# Designing a nanobody against CheX

The target was the chemotaxis protein CheX from Yoonia sediminilitoris.

Target sequence: MTSECATYDLPEVMKLEDCQELHSFLIKQQGTPVALNCTAVTRISGLAAQMIHFAAGEWAGEDVDFSLRDLSPGCITSLTTLGLGGLVANEGAAG

Starting nanobody, numbered sequentially along the chain: EVQLVESGGGLVQPGGSLRLSCTTSTSITNFDFMGWYRQAPGKQRELVASINSRGRALYADSMKGRFTISRDNARNTVFLEMNNLTTEDTAVYYCNAFSYTRRGKLDIYWGQGTQVTVSS

This is the structural model for those sequences.
Amino acid sequence: MTSECATYDLPEVMKLEDCQELHSFLIKQQGTPVALNCTAVTRISGLAAQMIHFAAGEWAGEDVDFSLRDLSPGCITSLTTLGLGGLVANEGAAG
Amino acid sequence: EVQLVESGGGLVQPGGSLRLSCTTSTSITNFDFMGWYRQAPGKQRELVASINSRGRALYADSMKGRFTISRDNARNTVFLEMNNLTTEDTAVYYCNAFSYTRRGKLDIYWGQGTQVTVSS
């Protein structure tokens, strides 16, 4: 009984088009546990940071799991610079 | 037609404070999140702070402790309080707002910007 969490693979570089795709995914999965796979991530835009922060807050408000997985050093650095270090610390940071 | 209008910019001495306002033409509750960006001459536009519809704030790492974002739903306004300003804070500050559409498309709105100049 695995994979009840919906997953989305974040691209290497988060551009505006990727933000639109991520948005569509999040809308579809609202109310369902979500994990964002960060293995490939090297750069996240400020717009993407706003979206991720918003989604994390919405899922937390509904007591539904929202997580970041496979955090690379590049992903951790990008998220921290953009002010999402608290989210990294809560999910898979240093861990 | 959604319009965002920034105000409160100006000239201030180092160590000073400013409060920026971003007023929307529609109810601020129509947006899932709003934020402030800035662009200094010769630099890329960078995130300063963001606030979601539940009042949770996000700050870029370099802004923590000096800047505060807040929202006033009754006045359809988002504020940015900036304290202990330095010349490195000189930039045009832009407000943005995001809403989800019924078709799953992200609608993104930007203001025209307000100039902040920190100079002796």

Target and binder were modelled together, so every structure and outcome here was computed rather than measured.

## CDR2 and CDR3 along the target's helices

The first variant combined A57T and L58Y in CDR2. The binder's Ala57 had grazed the target's His53, while its Leu58 lay against Ala49, His53, Gly83 and Leu84. The pair made a far poorer predicted binder than the starting design, with no reliable pose. Tyrosine may have been too large for leucine's niche, although the threonine could also have contributed.

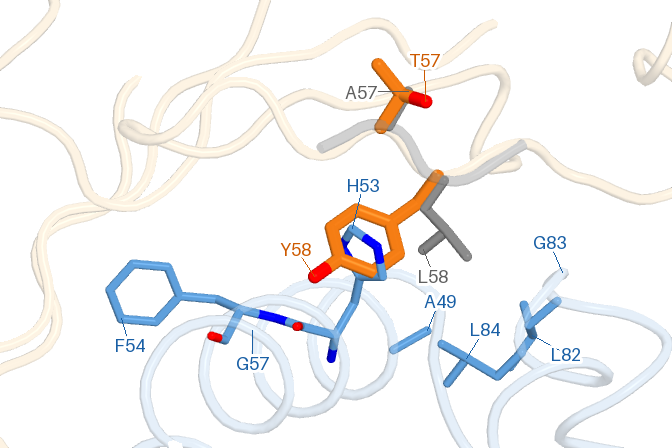
L58Y and A57T, overlaid on the earlier design's pose near target Ala49, His53, Gly83 and Leu84, with old side chains gray, new ones orange and target residues blue. Throughout, dashed lines are the polar contacts of just the one model drawn; only those that persist from model to model count as bonds in the text.

N96H and K105H came next, both in CDR3. Asn96 had hydrogen-bonded to the target's Gln50, and Lys105 had brushed Gln20 and His23. This variant was also a far poorer predicted binder and could not be placed with confidence. A rigid ring at 96 may have spoiled the bond to Gln50, but neither edit was tested alone.

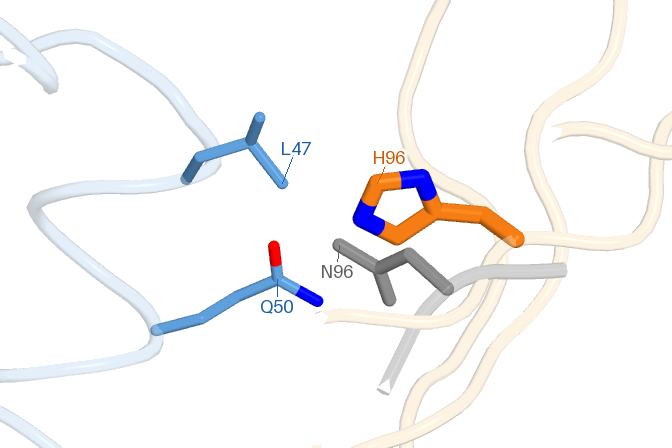
N96H beside target Leu47 and Gln50.

R56Q replaced a CDR2 arginine that only skimmed the target's His53 and Gly57. The result was a better predicted binder and became the working design. Gln56 made the same faint contacts, leaving the gain unexplained.

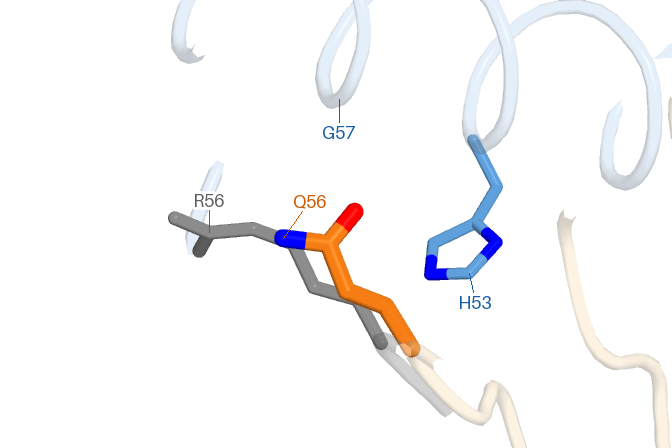
R56Q near target His53 and Gly57.

## Around the target's Phe54 and Glu58

D32Y in CDR1 was paired with I108D in CDR3. Asp32 had rested on the target's Phe54, and Ile108 on its Leu16. Together they gave a far poorer predicted binder. Neither new residue held a contact, and despite some new packing elsewhere, the binder lost Tyr37's hydrogen bond to Gly46 and Arg54's salt bridge to Glu58. Charge beside a leucine, or extra bulk at 32, could have shifted the fit.

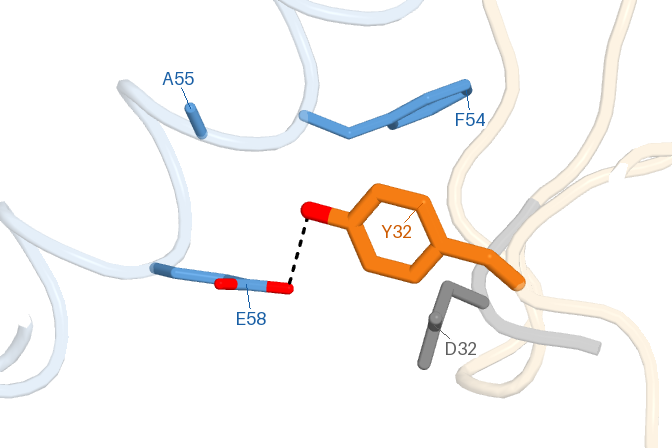
D32Y near target Phe54, Ala55 and Glu58.

N52D added a negative charge in CDR2, where Asn52 had lightly touched the target's His53 and Phe54. This was a better predicted binder, and it took over as the working design. Asp52 packed against Phe54, while the binder's Phe98 gained contact with Met51 and its Ile108 with Cys19. Aspartate is close to asparagine in shape, so its charge may have settled the loop and improved the overall seating.

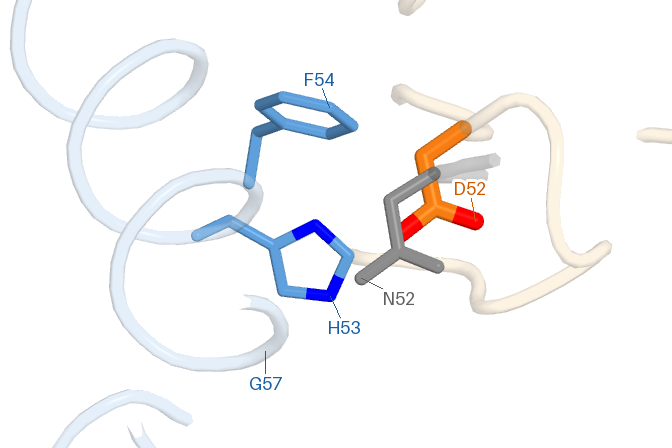
N52D beside target His53, Phe54 and Gly57.

Q56R then restored the arginine, alongside R103S in CDR3. Gln56 had scarcely reached the target's His53, and Arg103 had no lasting contact. The variant proved a better predicted binder, and both edits entered the working design. Arg56 now lay against the target's Gly57, hydrogen-bonded to its backbone and formed a salt bridge with Glu58. The binder's Arg54 also packed on Glu58, though its Tyr100 left Phe54. Ser103 stayed clear of the target, and its share of the gain was unknown. Asp52, absent when arginine first occupied position 56, may have helped orient that side chain.

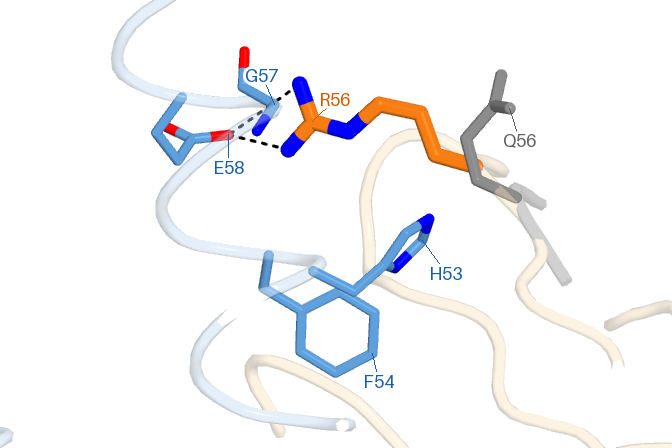
Q56R near target His53, Phe54, Gly57 and Glu58.

## CDR1 and CDR2 facing the Gln50 helix

G35S added a small side chain in CDR1, where Gly35 had just met the target's Gln50. It produced a far poorer predicted binder with no dependable pose. Glycine probably left room for Gln50 to reach its hydrogen-bonding partners on the binder.

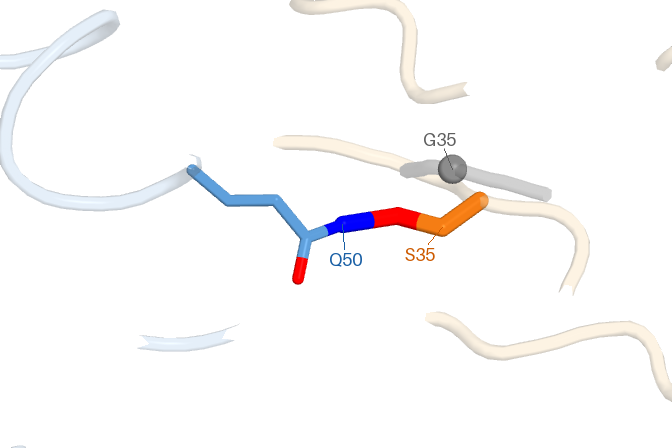
G35S beside target Gln50.

R56N and A57W were made together. Arg56 had engaged the target's Gly57 and Glu58, and the backbone of the binder's Ala57 had hydrogen-bonded to His53. This was a poorer predicted binder than the working design. Both new residues merely brushed His53. Asparagine was presumably too short to replace arginine, and the bulky tryptophan may have disturbed the backbone bond.

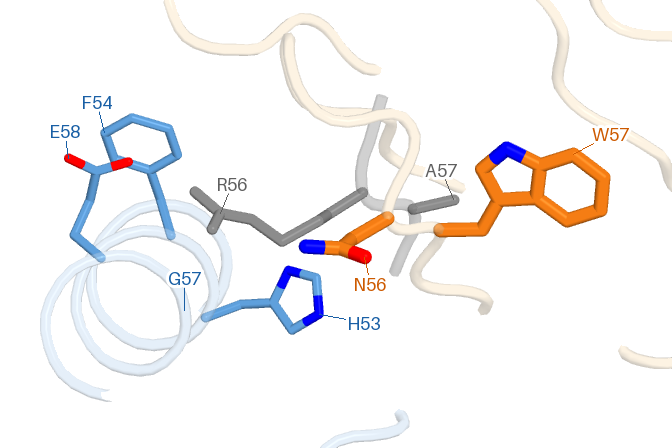
R56N and A57W near target His53, Phe54, Gly57 and Glu58.

D52F put an aromatic ring where Asp52 had packed on the target's Phe54. A far poorer predicted binder resulted. Phe52 still touched Phe54, but the binder's Arg56 lost its hydrogen bond to Gly57 and its salt bridge to Glu58. This supported the idea that aspartate mattered through its effect on neighbouring residues.

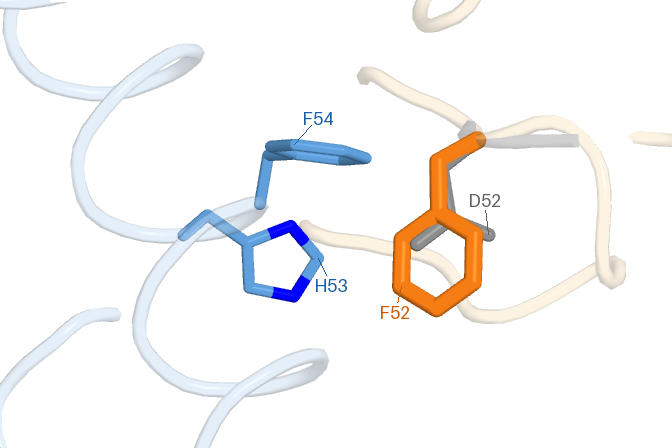
D52F beside target His53 and Phe54.

R56L, made alone, changed the arginine that bonded to the target's Gly57 and Glu58. The variant was a poorer predicted binder. Leu56 only grazed His53, although the binder's Arg54 took over the bond to Gly57. Leucine can form neither a side-chain hydrogen bond nor a salt bridge, so arginine appeared valuable here once it could reach Glu58.

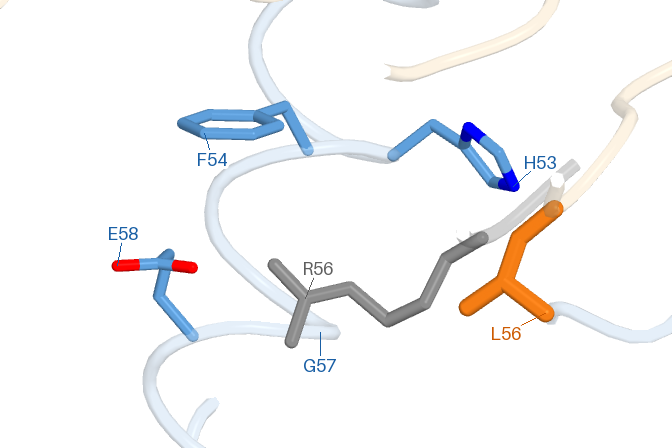
R56L near target His53, Phe54, Gly57 and Glu58.

G35P returned to the glycine bordering the target's Gln50. Proline made a far poorer predicted binder, for which no trustworthy pose emerged. Like serine, it probably took up needed space, and it also removed a backbone hydrogen-bond donor.

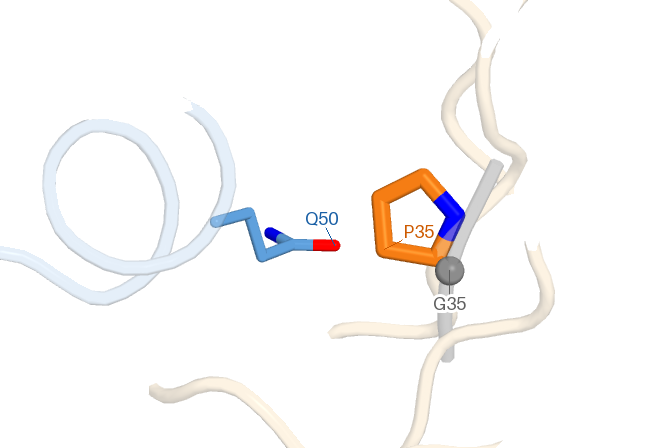
G35P beside target Gln50.

F33K and G35D introduced two charges into CDR1. Phe33 had covered the target's Gln50, Met51 and Phe54, with Gly35 at the edge of Gln50. This too was a far poorer predicted binder, lacking a credible pose. Lysine likely suited the largely nonpolar patch badly, but crowding at 35 might have sufficed, as every replacement there had fared similarly.

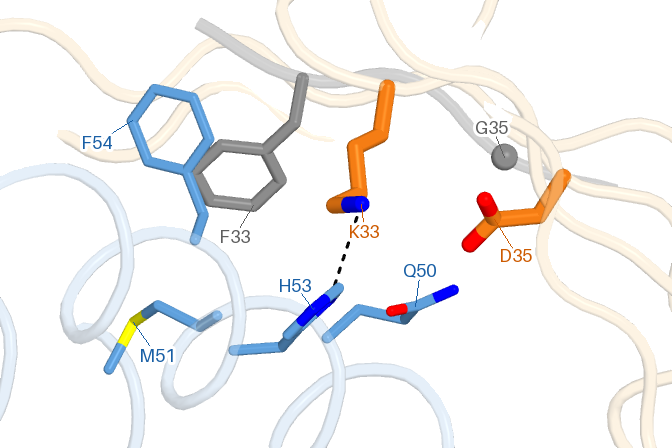
F33K and G35D near target Gln50, Met51, His53 and Phe54.

F33L was combined with R54I. Phe33 had spanned the target's Gln50, Met51 and Phe54, and Arg54 had formed a salt bridge with Glu58. The variant was a comparable predicted binder, and the working design stood. Leu33 kept Gln50 and Phe54 but lost Met51, while Ile54 made no steady contact. New packing, from the binder's Tyr100 onto Phe54 and its Trp110 onto the target's Leu47, may have offset the losses.

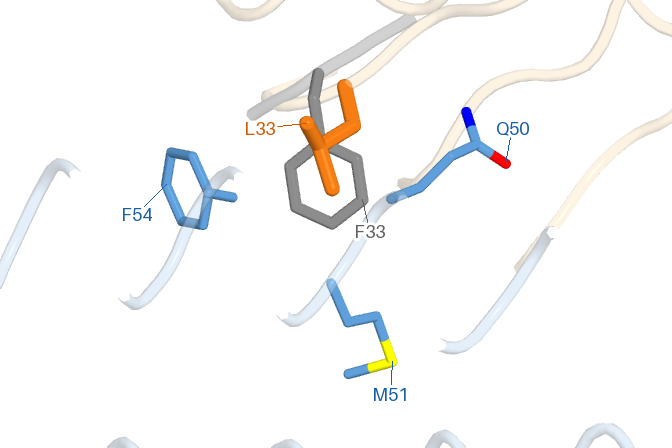
F33L beside target Gln50, Met51 and Phe54.

M34L altered a CDR1 residue with only marginal contact to the target's Gln50. It was neither a better nor a poorer predicted binder and was not kept. Leu34 remained marginal, and the binder's Arg54 lost its packing on Glu58. The side chain at 34 probably faced the nanobody core, where either hydrophobic residue could serve.

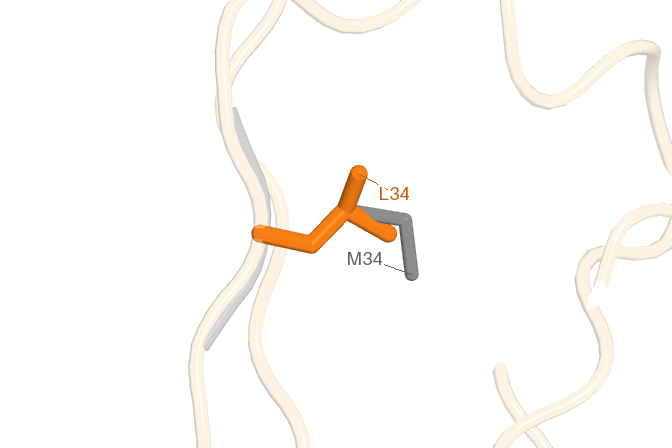
M34L, with no target residue close enough to be drawn.

## Near the target's His23 and His53

Y100R and D107F changed CDR3. Tyr100 had lain against the target's His23 and Ile27, whereas Asp107 had no stable contact. The combination was a poorer predicted binder. Arg100 kept only His23, Phe107 found no partner, and the binder's Ile108 lost contact with Cys19. Arginine may have covered the nonpolar Ile27 less well than tyrosine, though an exposed phenylalanine could also have been costly.

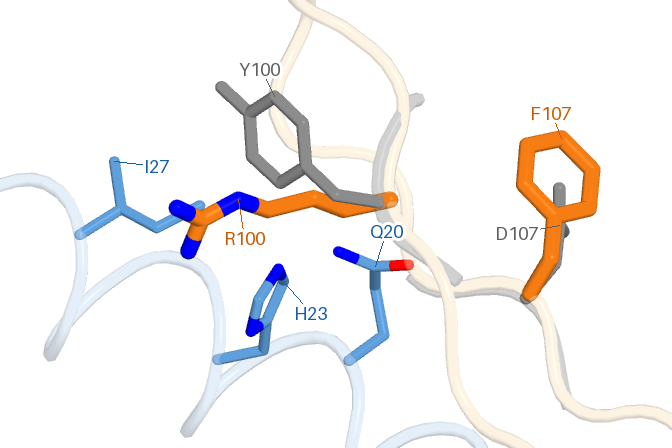
Y100R and D107F near target Gln20, His23 and Ile27.

A57T was tried alone, at the alanine whose backbone hydrogen-bonded to the target's His53. It gave an equivalent predicted binder and was not adopted. Thr57 preserved the bond, which needs no particular side chain, and the binder's Ser50 and Arg56 gained contact with Phe54. This tolerance pointed to L58Y as the likelier problem in the first variant, although the background had since changed.

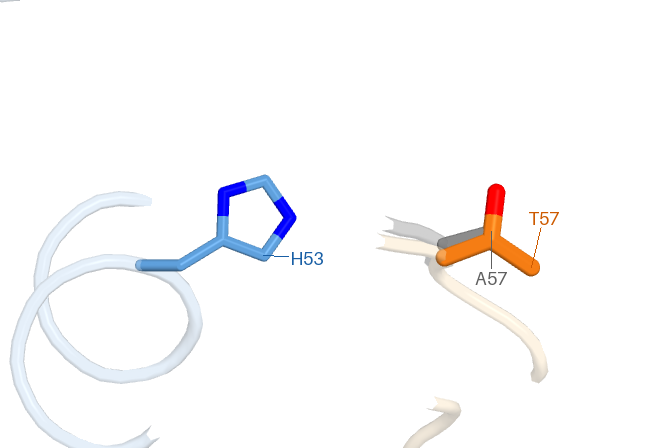
A57T beside target His53.

## What the target wants

The best design overall carried N52D and R103S, with Arg56 restored. It was a far better predicted binder than the start, with a confidently modelled interface.

Final sequence: EVQLVESGGGLVQPGGSLRLSCTTSTSITNFDFMGWYRQAPGKQRELVASIDSRGRALYADSMKGRFTISRDNARNTVFLEMNNLTTEDTAVYYCNAFSYTRSGKLDIYWGQGTQVTVSS

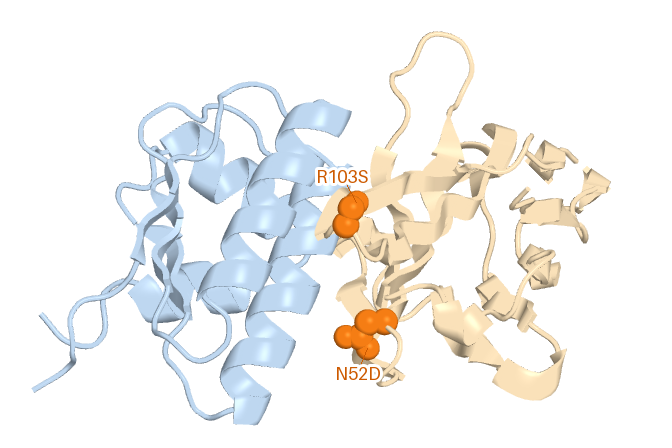
The whole final complex, with the target pale blue, the binder pale orange and side chains that differ from the start as orange spheres.

The predictions favor a binder built around the target's Gln50, with Tyr37, Ser50 and Asn96 supplying hydrogen bonds and Gly35 leaving room. Around that centre they favor nonpolar packing: phenylalanine or perhaps leucine at 33 against Phe54, Phe98 against the target's Leu47 and Met51, and Leu58 against Ala49, His53, Gly83 and Leu84. Further along CDR3, Tyr100 covered the target's His23 and Ile27, while Leu106 and Ile108 lay along the helix from Leu16 to His23.

In CDR2, the predictions favor Asp52 together with Arg56, which reached the target's Gly57 backbone and Glu58. Binder positions 34 and 57 tolerated modest changes, and Arg54 seemed replaceable. The models argue against replacing Gly35, placing a large ring at 52 or removing Arg56 once Asp52 is present. Less certainly, because those edits came in pairs, they disfavor added bulk at 58 or 96 and charge at 33, 100 or 108.